A glutamate on a helix of the plasmid stabilization protein from Flavobacterium sp. marks the site examined here, where the charged and nonpolar side chains of the target face a 118-residue nanobody (VHH). All structures and binding changes described are the predictions of a computational model, and none is an experimental observation.

Target sequence: MEIIFMNSYLRALKKIKNADLILDLNKAIENVENAVTFSEILNVKKLSGFSNCYRIKVNNYRIGLVLDNNVITFVQFEHRKDIYKKFP

Starting nanobody sequence: QVQLQESGGGLVQAGGSLRLSCAASGTTSGIRGYGWYRQAPGKERELVAGIFPYDITYYADSVKSRFTISRDNAKNTVYLQMNSLKPEDTAVYYCAAYYSLSSSPSYWGQGTQVTVSS

A model of the two together, with the target as the first chain:
């Protein structure tokens, strides 16, 4: 599937201090990249109250996603306790 | 199979610079990313820099702003530019390659010694 990274997502990645987290993130990105359809993406959940917002679980962190016209935009990356303060 | 060969290590004065190179050969099509690890005597091997798909990079706090990872896909080569070197940067530096859907390196180089004297 086609992937876009927002600056908010990229800025969050630069703050990662845990090597294992960046490796698990790389695996999660590859799973999205290789998916033919959205239903093939692992650890994804739709956000209640929003038509096109989703999240992916990566350890104690969450990736905030927007799906539009078969394009997945990575919007935010944050700890599970804080992700819904910043996304959507 | 993949072979990784490091070069560019050596002895350098504190404050100096080195550029490490890692040449990948063999069946490189499955490689999704590269990492530079280091291991000082008596310590565990640690990831100091990584470069992944979409040019996503990682740096350990101890080397942030001093080290820069880059790659040249035409040469299948990964570089580590090390500036403002400190004695605590003394270690054996290993190139590592990550295969698809792996959270740990699939291939390792043999390592190159970096020694920073005060």
């Amino acid at each position: 599937m086609e992937i876009i990274f927002m600056n908010s997502y990229l800025r969050a990645l630069k703050k990662i201090k845990n090597a294992d987290l960046i490796l698990d993130l790389n695996k999660a990105i590859e799973n999205v990249e290789n998916a033919v359809t959205f239903s093939e993406i692992l650890n994804v959940k739709k956000l209640s109250g929003f038509s096109n917002c989703y999240r992916i679980k990566v350890n104690n962190y969450r990736i905030g996603l927007v799906l539009d016209n078969n394009v997945i935009t990575f919007v935010q990356f944050e700890h599970r306790k804080d992700i819904y303060k910043k996304f959507p | 199979q993949v072979q990784l060969q490091e070069s560019g290590g050596g002895l350098v004065q504190a404050g100096g610079s080195l550029r490490l190179s890692c040449a990948a050969s063999g069946t490189t099509s499955g490689i999704r990313g590269y990492g530079w690890y280091r291991q000082a005597p008596g310590k565990e091997r640690e990831l100091v820099a990584g470069i992944f798909p979409y040019d996503i990079t990682y740096y350990a706090d101890s080397v942030k702003s001093r080290f820069t990872i880059s790659r040249d896909n035409a040469k299948n080569t990964v570089y580590l530019q090390m500036n403002s070197l400190k004695p605590e940067d003394t270690a054996v530096y290993y190139c590592a390659a990550y295969y698809s859907l792996s959270s740990s390196p699939s291939y390792w180089g043999q390592g190159t010694q970096v020694t920073v004297s005060s």

Residues are numbered sequentially along each chain, without an antibody numbering scheme. The glutamate, Glu30, and the nearby Glu33 form salt bridges with the nanobody's CDR1. CDR2 spans the target from Phe5 on a strand to the helical Ala19 and Ile22, while CDR3 meets Leu23 and Glu30. Each variant carries one change to the template, meaning the best nanobody so far, and is compared with it.

With phenylalanine in place of Tyr58 in CDR2, predicted affinity is essentially unaltered. Both rings lie against the target's Ala19 and Ile22, and phenylalanine also reaches Lys17 and Asn18. The tyrosine hydroxyl therefore seems dispensable. The template keeps Tyr58.

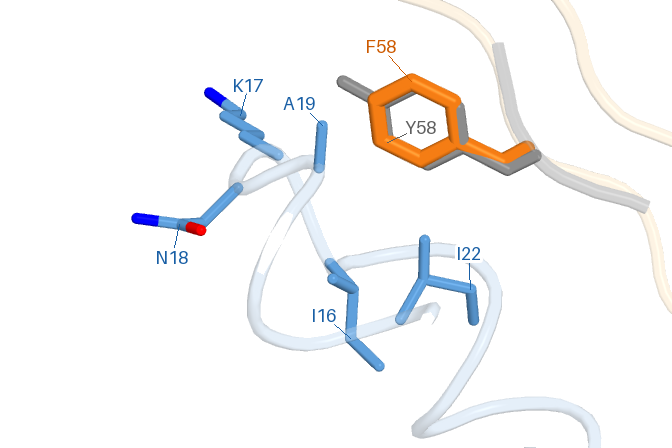
Phenylalanine (orange) in place of Tyr58 (gray), with target residues Ile16, Lys17, Asn18, Ala19 and Ile22 in blue. These views use one predicted model apiece and draw its polar contacts as dashes; only those that persist from model to model count as bonds in the text.

In the variant with alanine in place of Arg32 in CDR1, the modelled interaction is greatly weakened. Arginine rests against the target's Glu30 and pairs its positive charge with both Glu30 and Glu33. The variant cannot be placed on the target with confidence, plausibly because a methyl group offers these acids neither charge nor reach. Arg32 stays.

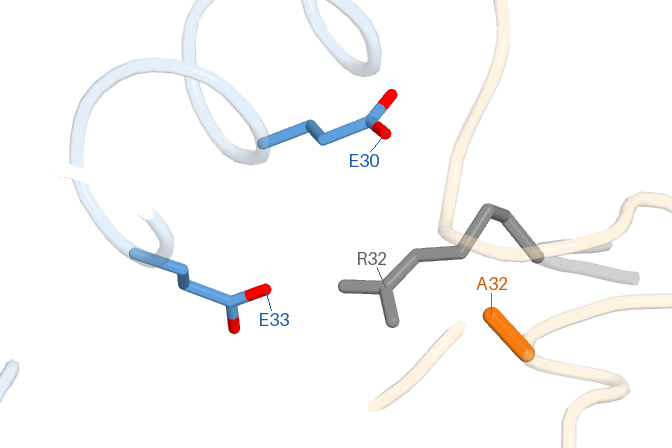
Alanine in place of Arg32, with the target's Glu30 and Glu33.

The variant with alanine in place of Leu101 in CDR3 is predicted to bind about as well as the template. The hydrogen bond to the target's Glu30 comes from the nanobody backbone and survives the change. Alanine still touches Glu30 and also meets Asn26 and Lys27, suggesting that the leucine side chain adds little. The template is unchanged.

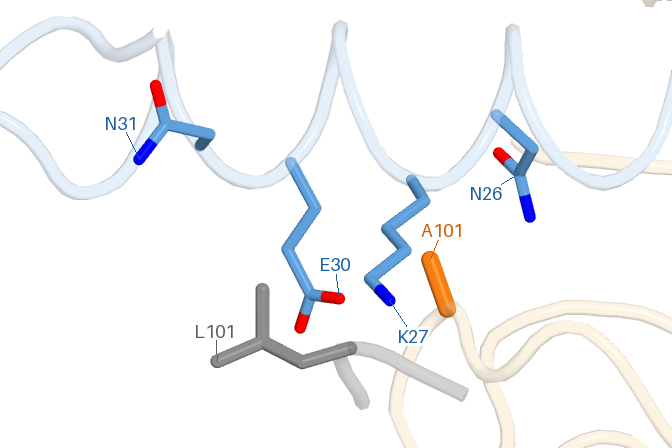
Alanine in place of Leu101, with the target's Asn26, Lys27, Glu30 and Asn31.

Carrying valine in place of Tyr58, the nanobody forms a computed interaction far weaker than that of the template. No reliable binding geometry emerges. Valine is nonpolar but short and branched, and probably cannot cover the target's Ala19 and Ile22 as a ring does. The change is discarded.

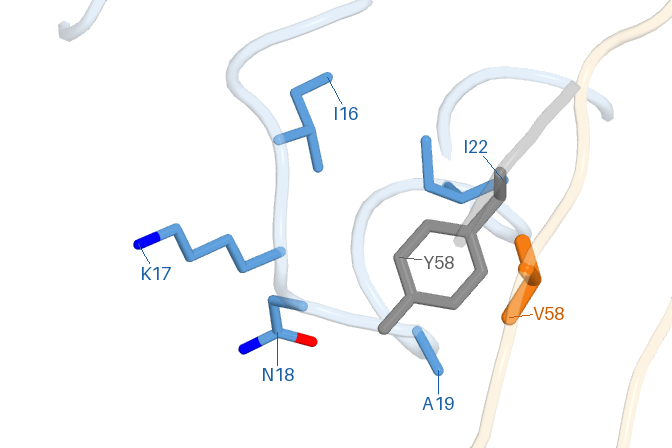
Valine in place of Tyr58, with the target's Ile16 to Ala19 and Ile22.

With tryptophan in place of Tyr58, predicted affinity is improved. The indole keeps the contacts with the target's Ala19 and Ile22 and adds a hydrogen bond to the backbone of Ile16, in the adjoining loop. The nanobody's Ile56 also gains a contact with the target's Phe5. A broad ring with its own NH donor appears well suited to a nonpolar patch bordered by accessible backbone. This variant becomes the template.

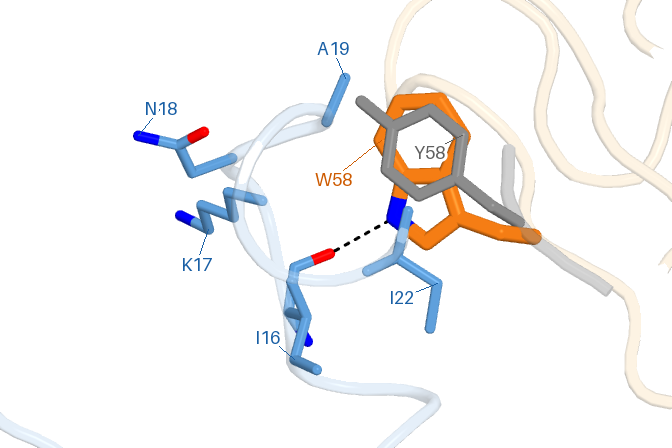
Tryptophan in place of Tyr58, with the target's Ile16 to Ala19 and Ile22.

In the variant with glutamine in place of Trp58, the modelled interaction is severely weakened, and the arrangement of the complex is uncertain. Glutamine could in principle donate a hydrogen bond to the target's Ile16 backbone, but it has no ring to lay over Ala19 and Ile22. A donor alone is apparently insufficient, and Trp58 stays.

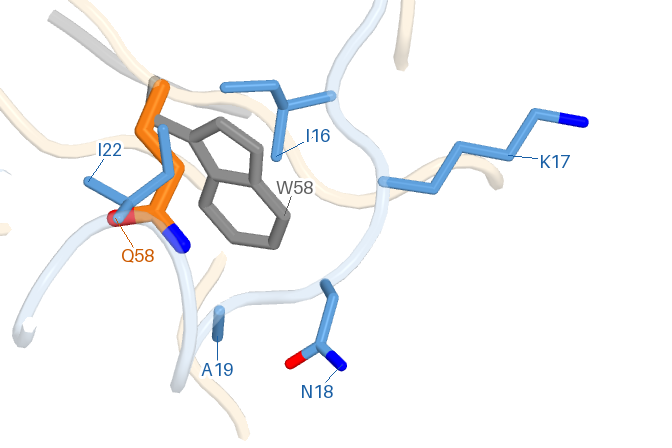
Glutamine in place of Trp58, with the target's Ile16 to Ala19 and Ile22.

The variant with glutamate in place of Trp58 is expected to be a much weaker binder than the template. It too lacks a dependable modelled position. Glutamate removes both ring and donor, and would bring a charge to the target's nonpolar Ala19 and Ile22. Since valine and glutamine also fare poorly, loss of the aromatic surface is the likeliest common cause. The change is not kept.

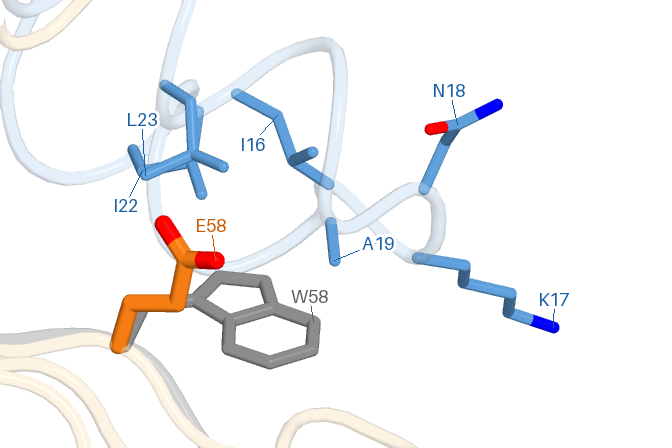
Glutamate in place of Trp58, with the variant laid onto the earlier design's pose and the target's Ile16 to Ala19, Ile22 and Leu23 shown.

Carrying tyrosine in place of Arg32, the nanobody forms a predicted interaction far weaker than that of the template. The model settles on no trustworthy complex. Tyrosine is large and can donate a hydrogen bond, but being neutral it cannot reproduce the salt bridges to the target's Glu30 and Glu33. Bulk does not seem to substitute for charge, and Arg32 remains.

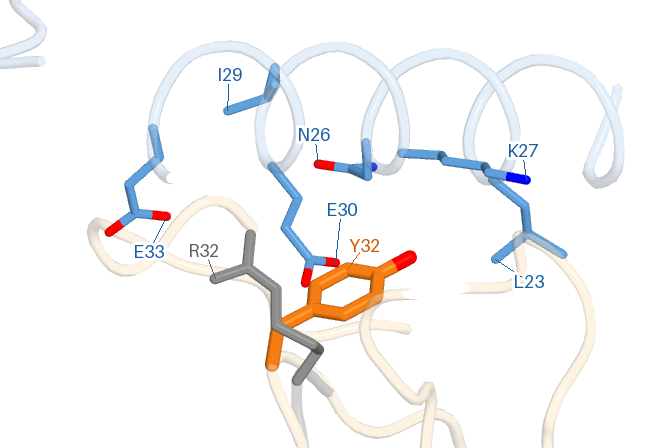
Tyrosine in place of Arg32, with the target's Leu23, Asn26, Lys27, Ile29, Glu30 and Glu33.

With aspartate in place of Ser100 in CDR3, computed affinity is compromised. Serine forms a hydrogen bond to the target's Glu30, whereas aspartate only grazes that residue. The change exchanges a hydroxyl donor for a carboxylate, which the glutamate probably repels. Ser100 is retained.

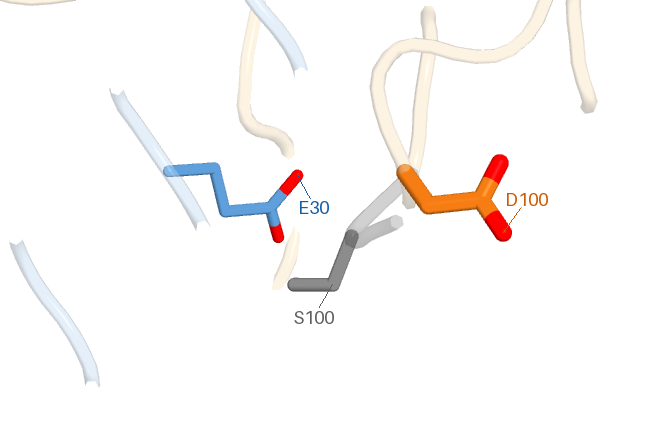
Aspartate in place of Ser100, with the target's Glu30.

In the variant with methionine in place of Leu101, the modelled interaction is strengthened. The backbone hydrogen bond to the target's Glu30 persists, while the other contacts shift from Glu30 toward Asn26 and Lys27. Alanine reaches those residues too without benefit, so the contacts alone do not explain the gain. The long, flexible methionine may simply fit this helical surface more closely. This variant becomes the template.

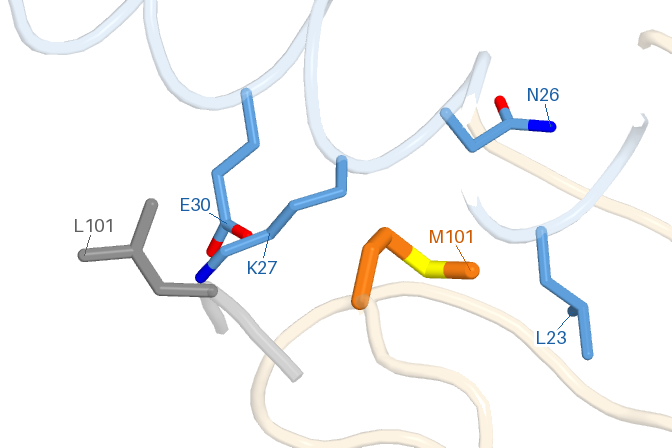
Methionine in place of Leu101, with the old nanobody laid onto the new pose and the target's Leu23, Asn26, Lys27 and Glu30 shown.

The variant with valine in place of Arg32 is predicted to be a far weaker binder than the template, and its placement is again unreliable. Like alanine and tyrosine, valine cannot form salt bridges with the target's Glu30 and Glu33. That neutral side chains of such different sizes all fare badly points to a need for the positive charge. Arg32 stays.

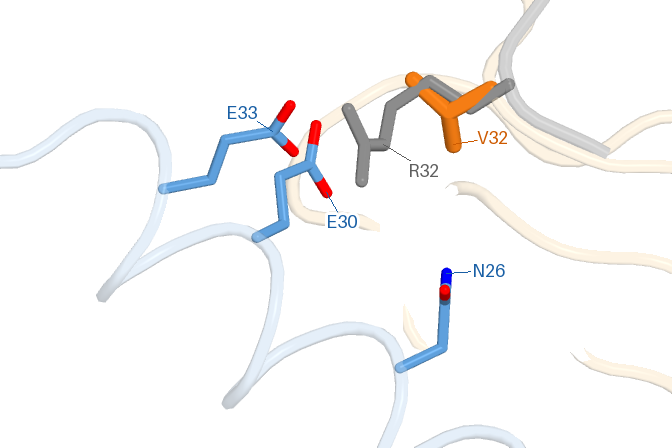
Valine in place of Arg32, with the target's Asn26, Glu30 and Glu33.

Carrying tryptophan in place of Tyr54 in CDR2, the nanobody forms a computed interaction weaker than that of the template. Tyrosine lies against the target's Phe5 and Glu33 and forms a hydrogen bond to the latter. Tryptophan extends the contacts to Ile3 and Ile29 but loses that bond, for which the extra surface apparently does not compensate. The change is discarded.

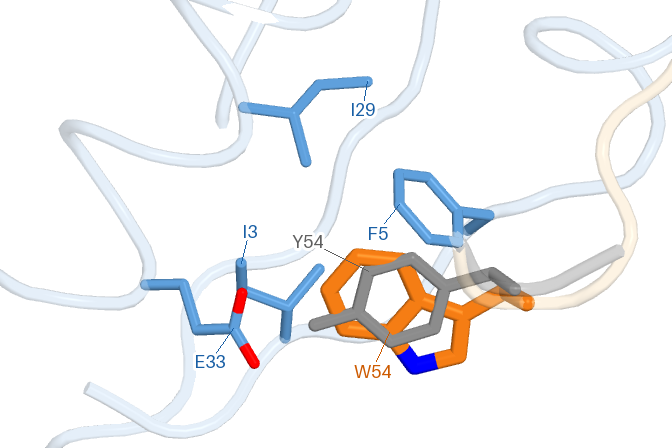
Tryptophan in place of Tyr54, with the target's Ile3, Phe5, Ile29 and Glu33.

With phenylalanine in place of Tyr54, predicted affinity is compromised. The ring touches the target's Phe5, Ile29 and Glu33, but has no hydroxyl to offer Glu33. Elsewhere, the nanobody's Phe52 loses contact with the target's Ile22, and its Trp58 no longer rests against Ile16. The hydroxyl may thus help to seat the whole of CDR2. Tyr54 remains.

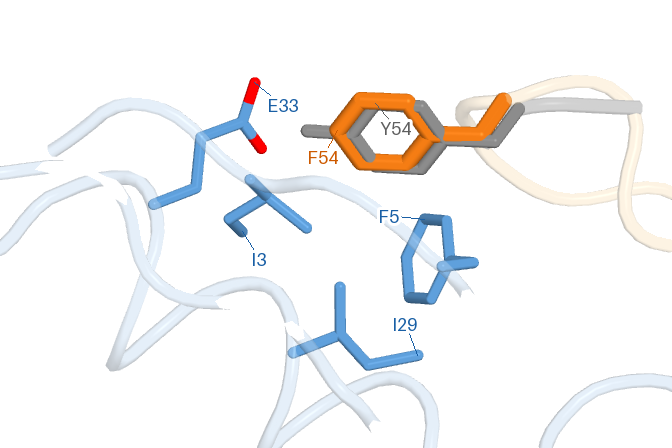
Phenylalanine in place of Tyr54, with the target's Ile3, Phe5, Ile29 and Glu33.

In the variant with arginine in place of Tyr54, the modelled interaction is weakened. Arginine touches the target's Ile3 and Phe5 and replaces the hydrogen bond to Glu33 with a salt bridge. Engaging the acid is seemingly not enough, perhaps because a flexible chain sits against Phe5 less well than a ring. The template is unchanged.

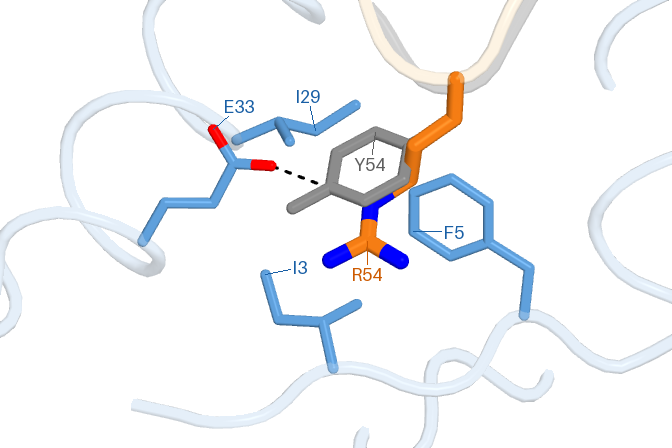
Arginine in place of Tyr54, with the target's Ile3, Phe5, Ile29 and Glu33.

The variant with tryptophan in place of Tyr98 in CDR3 is predicted to be a stronger binder than the template. Both side chains contact the target's Leu23, and no new partner accounts for the gain. The larger ring may cover this nonpolar residue more fully. This variant becomes the template.

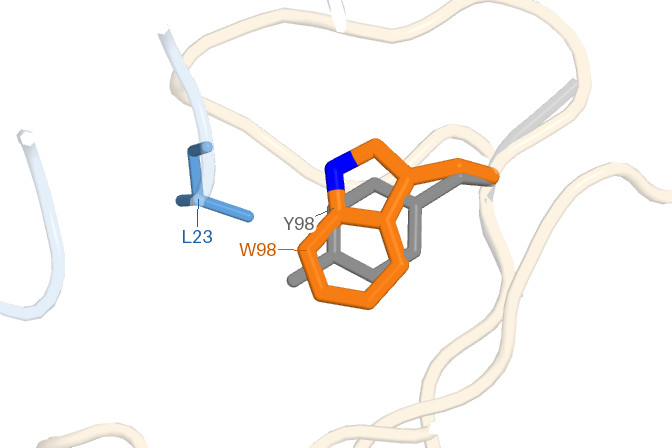
Tryptophan in place of Tyr98, with the target's Leu23.

Carrying isoleucine in place of Tyr54, the nanobody forms a computed interaction far weaker than that of the template. Isoleucine retains contact with the target's Phe5 but none with Glu33. The nanobody's Ile56 gains the target's Leu10, while its Phe52 loses Ile22. Isoleucine alone among the replacements here has neither a ring nor a partner group for Glu33, which may explain the larger loss. Tyr54 stays.

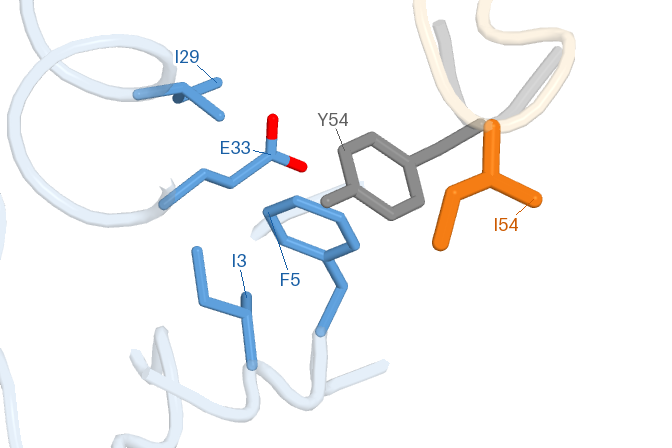
Isoleucine in place of Tyr54, with the target's Ile3, Phe5, Ile29 and Glu33.

With threonine in place of Ser103 in CDR3, predicted affinity is essentially unaltered. Serine only brushes the target's Leu23, whereas threonine rests against Asp20. The position appears peripheral enough to tolerate an added methyl group, and the template keeps Ser103.

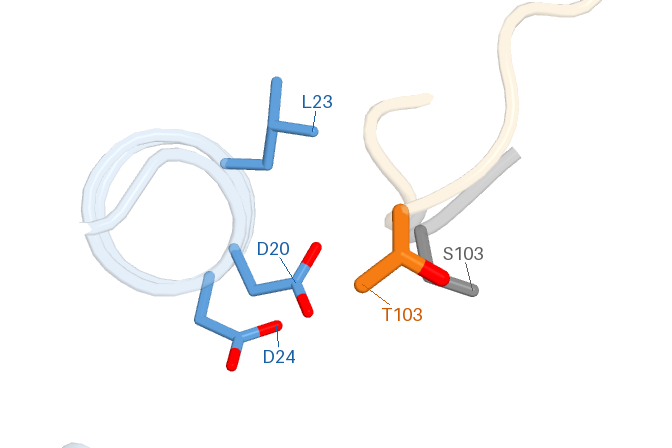
Threonine in place of Ser103, with the target's Asp20, Leu23 and Asp24.

The best design overall carries tryptophan in place of Tyr58, methionine in place of Leu101 and tryptophan in place of Tyr98. It is predicted to bind far better than the starting nanobody, although confidence in its modelled interface is only moderate.

Final nanobody sequence: QVQLQESGGGLVQAGGSLRLSCAASGTTSGIRGYGWYRQAPGKERELVAGIFPYDITWYADSVKSRFTISRDNAKNTVYLQMNSLKPEDTAVYYCAAWYSMSSSPSYWGQGTQVTVSS

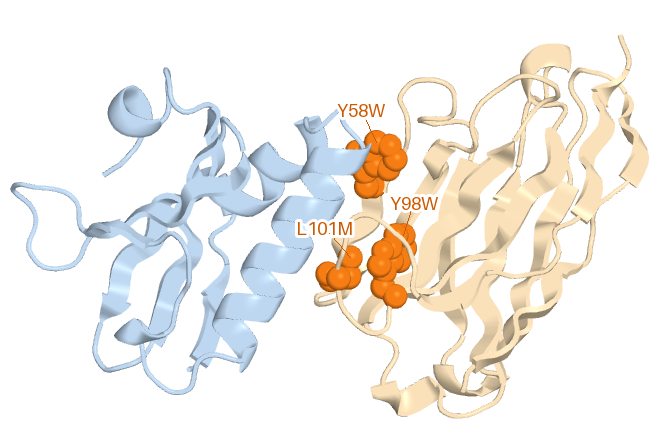
The whole final complex, with the target in pale blue, the nanobody in pale orange and the side chains that differ from the start as orange spheres.

For this target, the predictions favor a binder that satisfies the acidic pair Glu30 and Glu33 while covering the neighboring nonpolar surface with aromatic rings. Facing the acids, they favor arginine at nanobody position 32, the hydroxyl of serine at 100, and tyrosine at 54, which combines a ring against the target's Phe5 with a hydrogen bond to Glu33. Position 58 calls for an aromatic side chain over the target's Ala19 and Ile22, preferably tryptophan, which also bonds to the Ile16 backbone. Tryptophan is likewise preferred at 98, against the target's Leu23, and methionine at 101, along the target's Asn26, Lys27 and Glu30. The predictions argue against neutral residues at 32, nonaromatic residues at 58, a negative charge at 100, and giving up either the ring or the hydroxyl at 54.